# Designing a minibinder against a DUF4426 protein

The target is a DUF4426 domain-containing protein from Xanthomonadaceae.

Target sequence: MPPRLPTTTARRVRLGLALTALLSCVSVSAEKSISAGEYTVHYNALSTLDLSPEVARSYSVSRSANRGLLNIAVRQKSEQGDHAAAAKLSGEAVNEAGQRQALYFREIREADAIYYLSEPPVRPGDTWRFELQVEIENGPTVPLRFSQEFFAPLPGQR

Starting binder: FKELLKEIKKKLKKGPSKYFALYYLLKLQEELQKYKKEYYKREKELKEKGDKKGMKELDKERKKILKDIDKFTKELIEFIKELKKQ

A model of the two together, with the target as the first chain:
């Protein structure tokens, strides 16, 4: 009969340790941004349903599990501080099957911030790769590529 | 979420970030996406095990998260409004 004491390694590395490692390794929040010299391109991508109703109303975004939101903003660093920079946005979203859809952006200016919003159709369960060109006014053209997975609404999500 | 809100408020108070509020509002909302990924992964695992106690705990956590994100988003919106008045 094999000794059972060696199998008390079952007390293990426990689920608690796995959970702790998850928490410890989880995101020190890397900012979603890319640098090009004195410019930083910031971006967000999320389901419009994940916006609070107040935020969606403030920026004229329709909340839906079938609509995404992309936000692009360019900041320029100088000795006088950090300022908005205008840009021309173009690009596509590419699904896992290689199908492409064009992205259309609208500009929003808000104090010393400039945002470029796009609201592409998405479906829960989709993963889209966004392939953008950020043509900074009087600056470089910055390629920006990232992926976003979209999930179904949580039970009780409004 | 609470720690993220504190970090965002700190960044918004320090110069140029206070004019860059939409980015940080969306960053707070994006945390719900991260939670969704983990929620569905855990839900699947618990259902496969038939762990009804775990499912009840997950259900409680989900309700709390939805309530907290709504609360913290409203707090951030008000904080930004106060900053813009200064």

All structures and binding effects here are computed predictions, not experimental measurements.

## 1. Tyr23Gly/Glu30Arg

Both positions lie on the binder's second helix. Tyr23 rests against target His42 and Asn44, while Glu30 forms a salt bridge with target Lys32 and hydrogen-bonds to Asn44 and the Ala45 backbone. Versus the starting binder, our working design, this pair is predicted to bind worse.

The binder shifts, Gly23 hardly reaches the target, and Arg30 keeps only the Asn44 bond. Losing a ring and placing a positive charge near a lysine could both hurt.

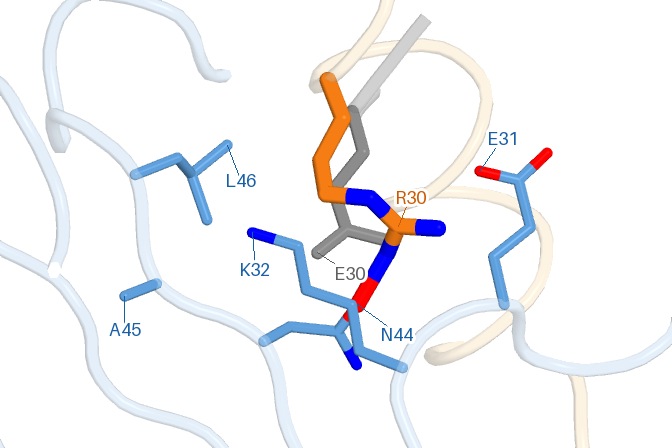
Glu30Arg, with the old side chain gray, the new one orange, and target Lys32, Asn44 and Ala45 blue. Dashes in these pictures mark polar contacts in a single prediction; the text goes by what most predictions agree on, which may be fewer bonds.

## 2. Leu22Ile/Glu30Asp

Binder Leu22, early in helix 2, contacts target Tyr59 and Tyr115, and Glu30 spans target Lys32 and the Asn44–Leu46 strand. As a result of these mutations, predicted affinity drops.

In a shifted pose, Ile22 loses Tyr115. Asp30 retains the salt bridge but not the hydrogen bonds, suggesting that reach may matter alongside charge.

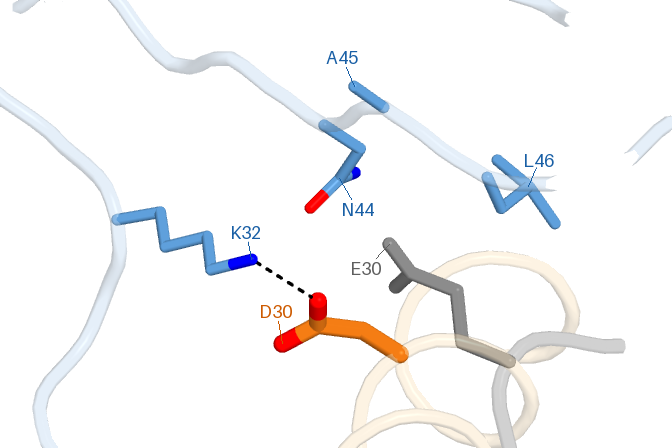
Glu30Asp beside target Lys32, Asn44, Ala45 and Leu46.

## 3. Tyr19His/Ile77Leu

Tyr19, in a binder loop, touches target Asp112, and Ile77 on helix 3 meets target Glu54. Within the binder, these changes leave predicted affinity about the same, so neither is kept.

His19 adds target Ala111, and Leu77 trades Glu54 for Val55. Each replacement resembles the original, which may explain the tolerance.

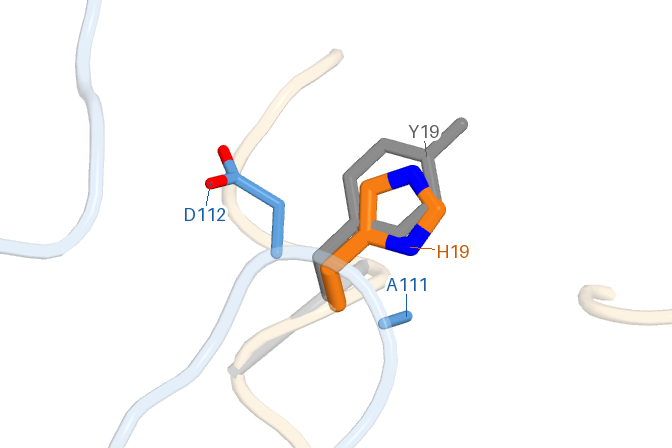
Tyr19His with target Ala111 and Asp112.

## 4. Ala21Arg/Gln33Ile

On helix 2, the Ala21 backbone hydrogen-bonds to target Tyr115, and Gln33 bonds to the target backbone at Ala45 and Ser47. This variant comes out roughly level in predicted affinity and is set aside.

Arg21 preserves the backbone bond. Ile33 gives up glutamine's hydrogen bonds but lies against target Leu46 and Phe151. That hydrophobic contact may compensate, as may a new salt bridge from binder Lys81 to target Glu54.

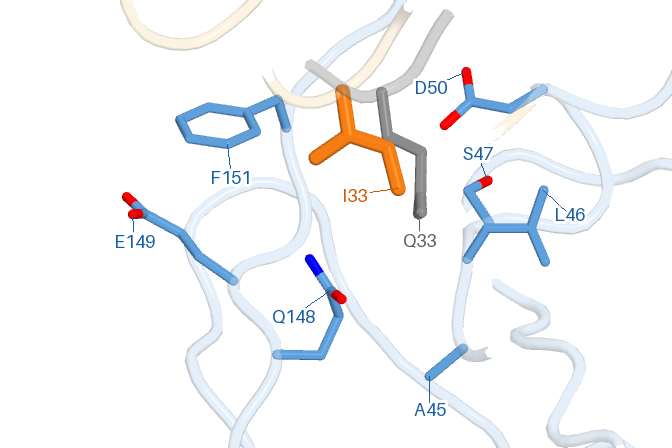
Gln33Ile among target Ala45, Leu46, Ser47 and Phe151.

## 5. Leu32Val/Glu38His

Also on helix 2, Leu32 sits against target Asp50, while Glu38 only grazes target Leu22. The binder bearing both mutations is expected to engage about as tightly as the working design, which stays.

Val32 still reaches Asp50 and His38 has no lasting partner, so the interface appears little disturbed.

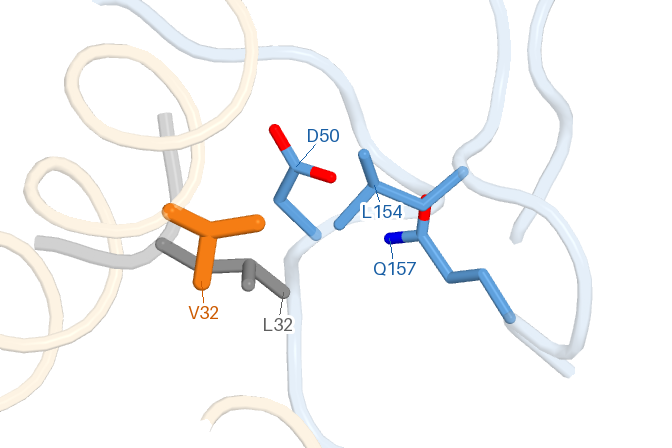
Leu32Val near target Asp50, Leu154 and Gln157.

## 6. Leu4Lys/Arg62Ala

Leu4 on helix 1 makes no consistent target contact. Arg62 on helix 3 lies along target Leu154 and Pro155, hydrogen-bonding to the latter's backbone. Versus the working design, this one is predicted to bind better, and both mutations carry forward.

Ala62 still touches Leu154, and binder Asp59 now meets Pro155. Binder Gln33 and Lys36 gain hydrogen bonds to target Gln148 and the Ala152 backbone, respectively. A smaller side chain may let this target loop settle differently, though Lys4 could also contribute.

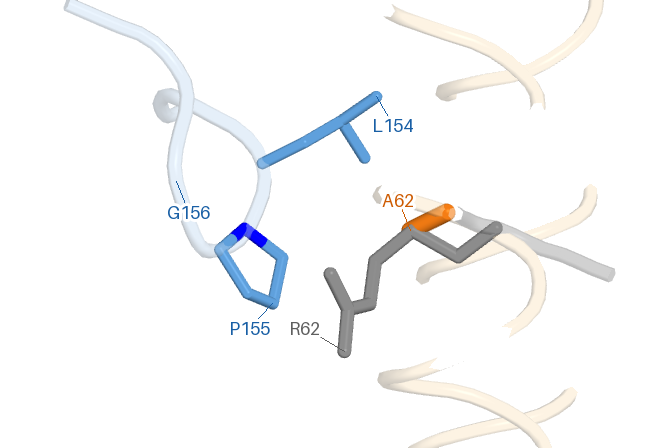
Arg62Ala beside target Leu154, Pro155 and Gly156.

## 7. Phe20Tyr/Leu26Ile

The binder's loop residue Phe20 nestles among target His42, Ala73, Arg75 and Tyr115. Leu26 on helix 2 covers target Asn44, Leu69 and Asn71. With these mutations, a large amount of predicted affinity is lost.

Tyr20 retains only Arg75, Ile26 exchanges Leu69 for Leu46, and binder Tyr23, Gln29 and Glu30 lose bonds to the target backbone. Either the added hydroxyl or isoleucine's branching near the backbone might unsettle the neighboring fit.

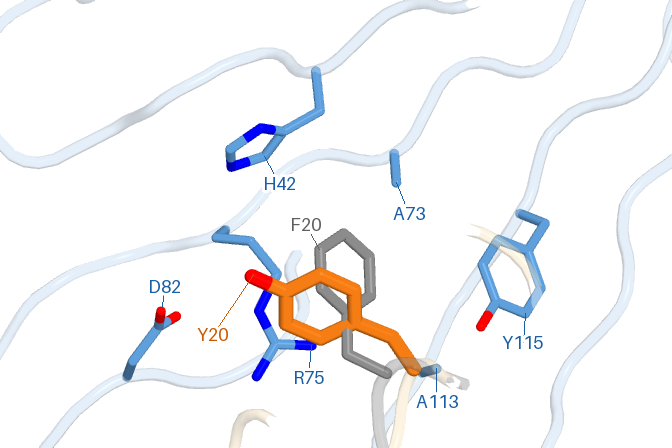
Phe20Tyr among target His42, Ala73, Arg75 and Tyr115.

## 8. Glu30Asn/Lys37Glu

Binder Glu30 holds target Lys32, Asn44 and Ala45, while Lys37, farther along the helix, leans on target Phe151. These changes decrease the binder's predicted affinity.

Glu37 still touches Phe151, but Asn30 loses the salt bridge and hydrogen bonds. A shorter, neutral residue at position 30 is the likelier cause, although the charge reversal at 37 may contribute.

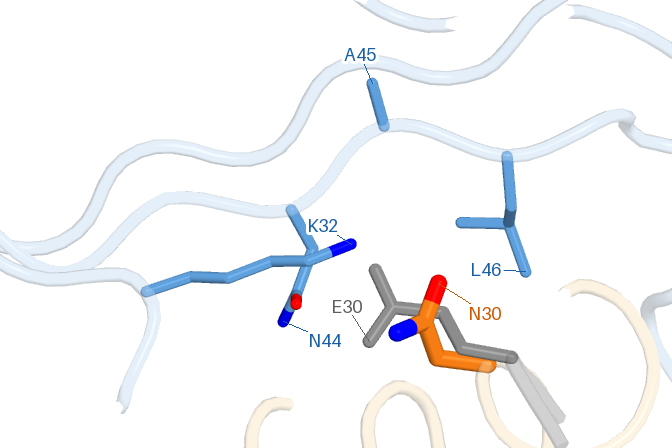
Glu30Asn with target Lys32, Asn44, Ala45 and Leu46.

## 9. Pro16Asp/Lys27Leu

Pro16 in the binder loop contacts target Asp82, and Lys27 on helix 2 brushes target Asn44. The binder bearing this pair is predicted to engage more tightly and becomes the working design.

Asp16 makes only glancing contact. Leu27 rests against target Lys32, and binder Gln29 moves its hydrogen bond from the backbone of target Ser52 to its side chain. Replacing a positive charge near Lys32 with a hydrophobic group plausibly helps, but neither mutation is tested alone.

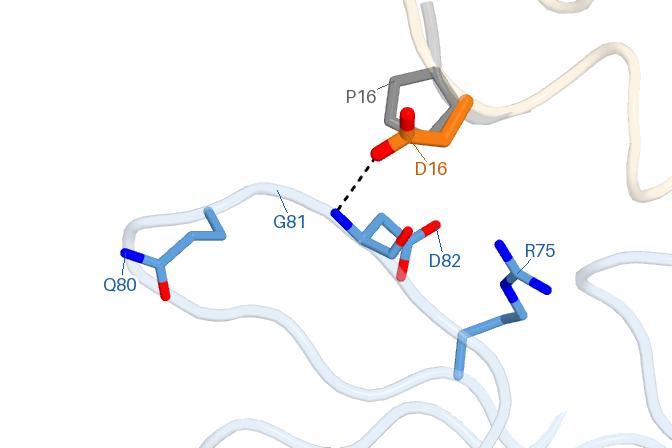
Pro16Asp near target Arg75, Gly81 and Asp82.

## 10. Leu22Ile/Glu30Asn

Binder Leu22 lies against target Tyr59 and Tyr115, and Glu30 still links target Lys32, Asn44 and Ala45. Versus the working design, this combination is predicted to bind far worse.

Ile22 touches both tyrosines, but its backbone bond to Tyr115 disappears, as does that of binder Ala21. Asn30 only skims the surface. Weakening neighboring polar attachments together may explain the large drop.

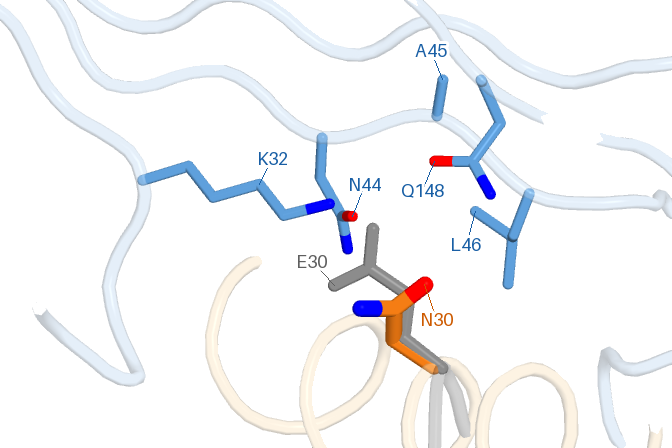
Glu30Asn alongside target Lys32, Asn44, Leu46 and Gln148.

## 11. Asp16His/Tyr23Asn

Binder Asp16 lightly touches target Arg75, Gly81 and Asp82. Tyr23 covers target His42 and Asn44 and hydrogen-bonds to the backbone of Glu31 and Lys32. As a result of the mutations, computed affinity falls.

His16 stays peripheral, while Asn23 exchanges the tyrosine's contacts for a bond to target Asn71. A small amide probably cannot replace a ring that supplies both packing and a far-reaching hydroxyl.

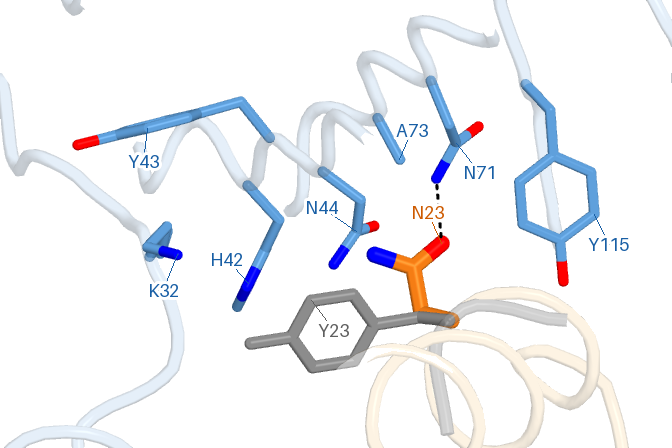
Tyr23Asn among target Lys32, His42, Asn44 and Asn71.

## 12. Gln33Met/Thr73Gln

Binder Gln33 hydrogen-bonds to target Ala45, Ser47 and Gln148, and Thr73 on helix 3 touches target Ser52. Together, the changes sharply decrease predicted affinity.

Met33 merely rests against Gln148. Gln73 gains bonds to Ser52, but the binder shifts and its Tyr19 and Phe20 lose contacts. Either the missing amide at 33 or the extra length at 73 could be responsible.

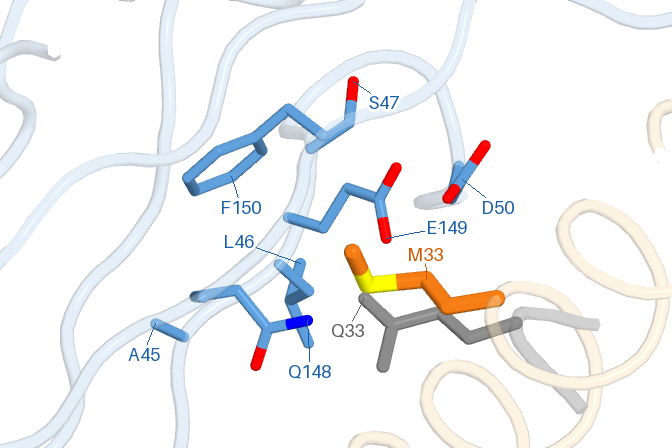
Gln33Met near target Ala45, Ser47 and Gln148, with the old binder overlaid on the new pose.

## 13. Tyr40Thr/Thr73Gln

Tyr40 on helix 2 contacts target Phe151 and bonds to the backbone of Ala152 and Pro153, while Thr73 sits by target Ser52. This variant shows a large predicted loss of affinity.

Thr40 scarcely reaches Phe151. Gln73 bonds to target Asp50 and Ser52, yet the binder shifts again, costing its Phe20 and Tyr23 contacts. The recurrence suggests Gln73 gains local bonds at the expense of overall fit, though losing Tyr40 may also matter.

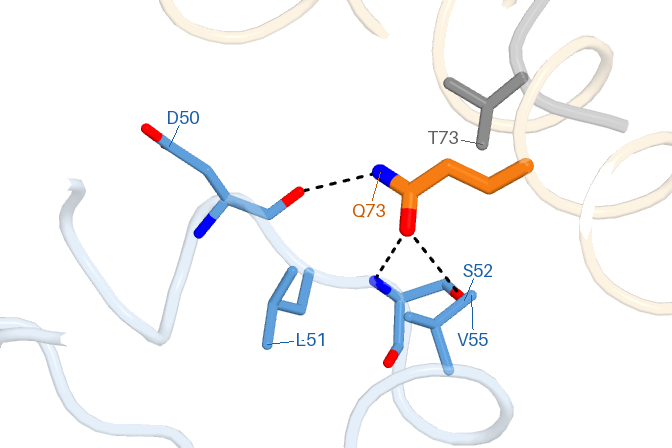
Thr73Gln beside target Asp50, Leu51, Ser52 and Val55.

## 14. Lys36His/Leu66Phe

Lys36 on helix 2 forms a salt bridge with target Asp50 and hydrogen-bonds to Ala152 and Gln157. Leu66 on helix 3 meets target Leu154, Gly156 and Gln157. The binder bearing these mutations is expected to engage far less tightly than the working design.

His36 keeps its packing but none of those polar links, and Phe66 loses Leu154. Histidine, shorter and mostly neutral, seems a poor substitute here, and the bulkier Phe66 may add to the cost.

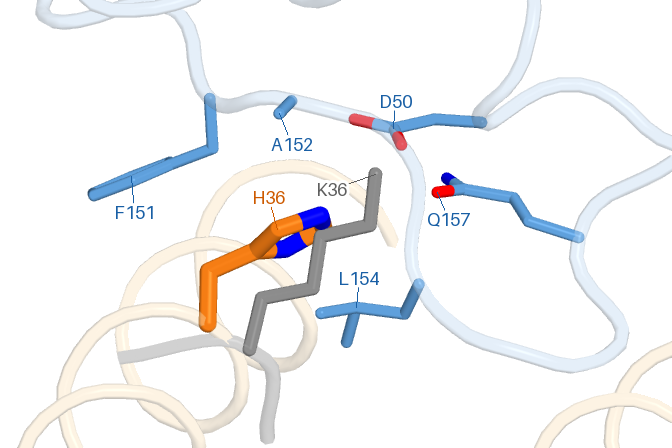
Lys36His near target Asp50, Ala152 and Gln157, with the old binder overlaid on the new pose.

## 15. Phe20Asn/Leu66Val

Binder Phe20 contacts target His42, Ala73, Arg75 and Tyr115, and Leu66 lies against the target loop around Leu154. Versus the working design, this pair is predicted to bind about equally well and is not adopted.

Val66 keeps Leu154 and Gln157. Asn20 retains only Arg75, though new contacts from binder Leu22 and Tyr23 may compensate. Tyr20 loses the same partners in design 7, so those losses alone do not explain that design's steep decline.

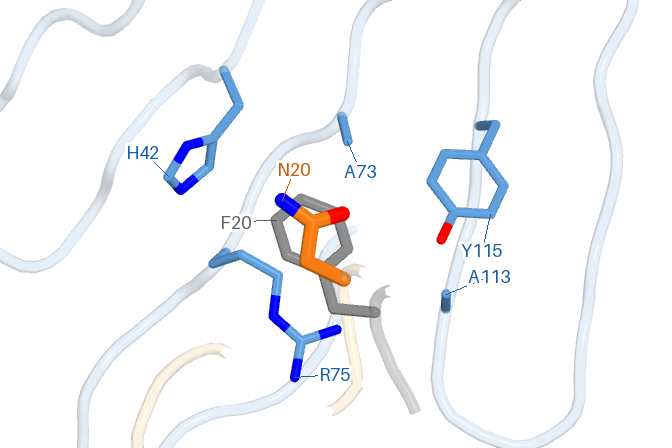
Phe20Asn among target His42, Ala73, Arg75 and Tyr115.

## The final design

The best design overall is design 9, carrying Leu4Lys/Pro16Asp/Lys27Leu/Arg62Ala. It is predicted to bind better than the start, and its interface is modelled with confidence.

Final sequence: FKEKLKEIKKKLKKGDSKYFALYYLLLLQEELQKYKKEYYKREKELKEKGDKKGMKELDKEAKKILKDIDKFTKELIEFIKELKKQ

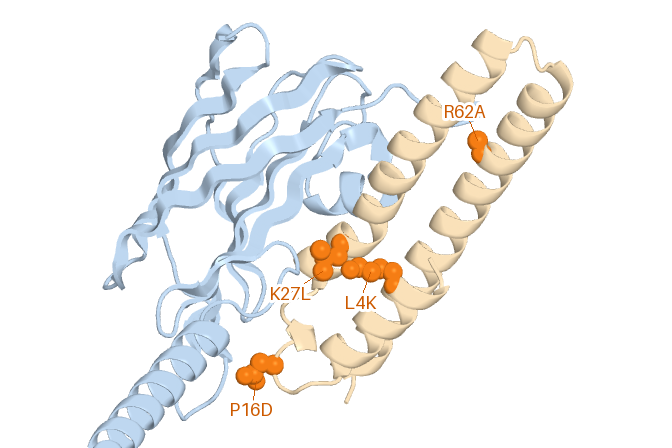
The final complex, with the target pale blue, the binder pale orange, and side chains that differ from the start as orange spheres.

## What this target wants

The predictions favor an interface carried by binder helix 2, although paired mutations make each residue's role an inference. Near target Lys32 and Asn44, they favor tyrosine's ring and hydroxyl at binder position 23, glutamate's length and charge at 30, and possibly a hydrophobic residue at 27. Leucine looks safer than isoleucine at 22 and 26.

Farther along, they favor a long, positive Lys36 facing target Asp50 and a Tyr40 that reaches the target backbone at Ala152 and Pro153. On helix 3, compact residues appear suitable at 62 and 73. Binder positions 19, 21, 32, 38 and 77 tolerate the replacements tried, while results at 20, 33 and 66 vary with the replacement and its partner mutation.

The predictions argue against shortening or reversing the charge of binder Glu30, removing the Tyr23 ring, giving up the Lys36 salt bridge, or adding local hydrogen bonds that come with a displaced binder.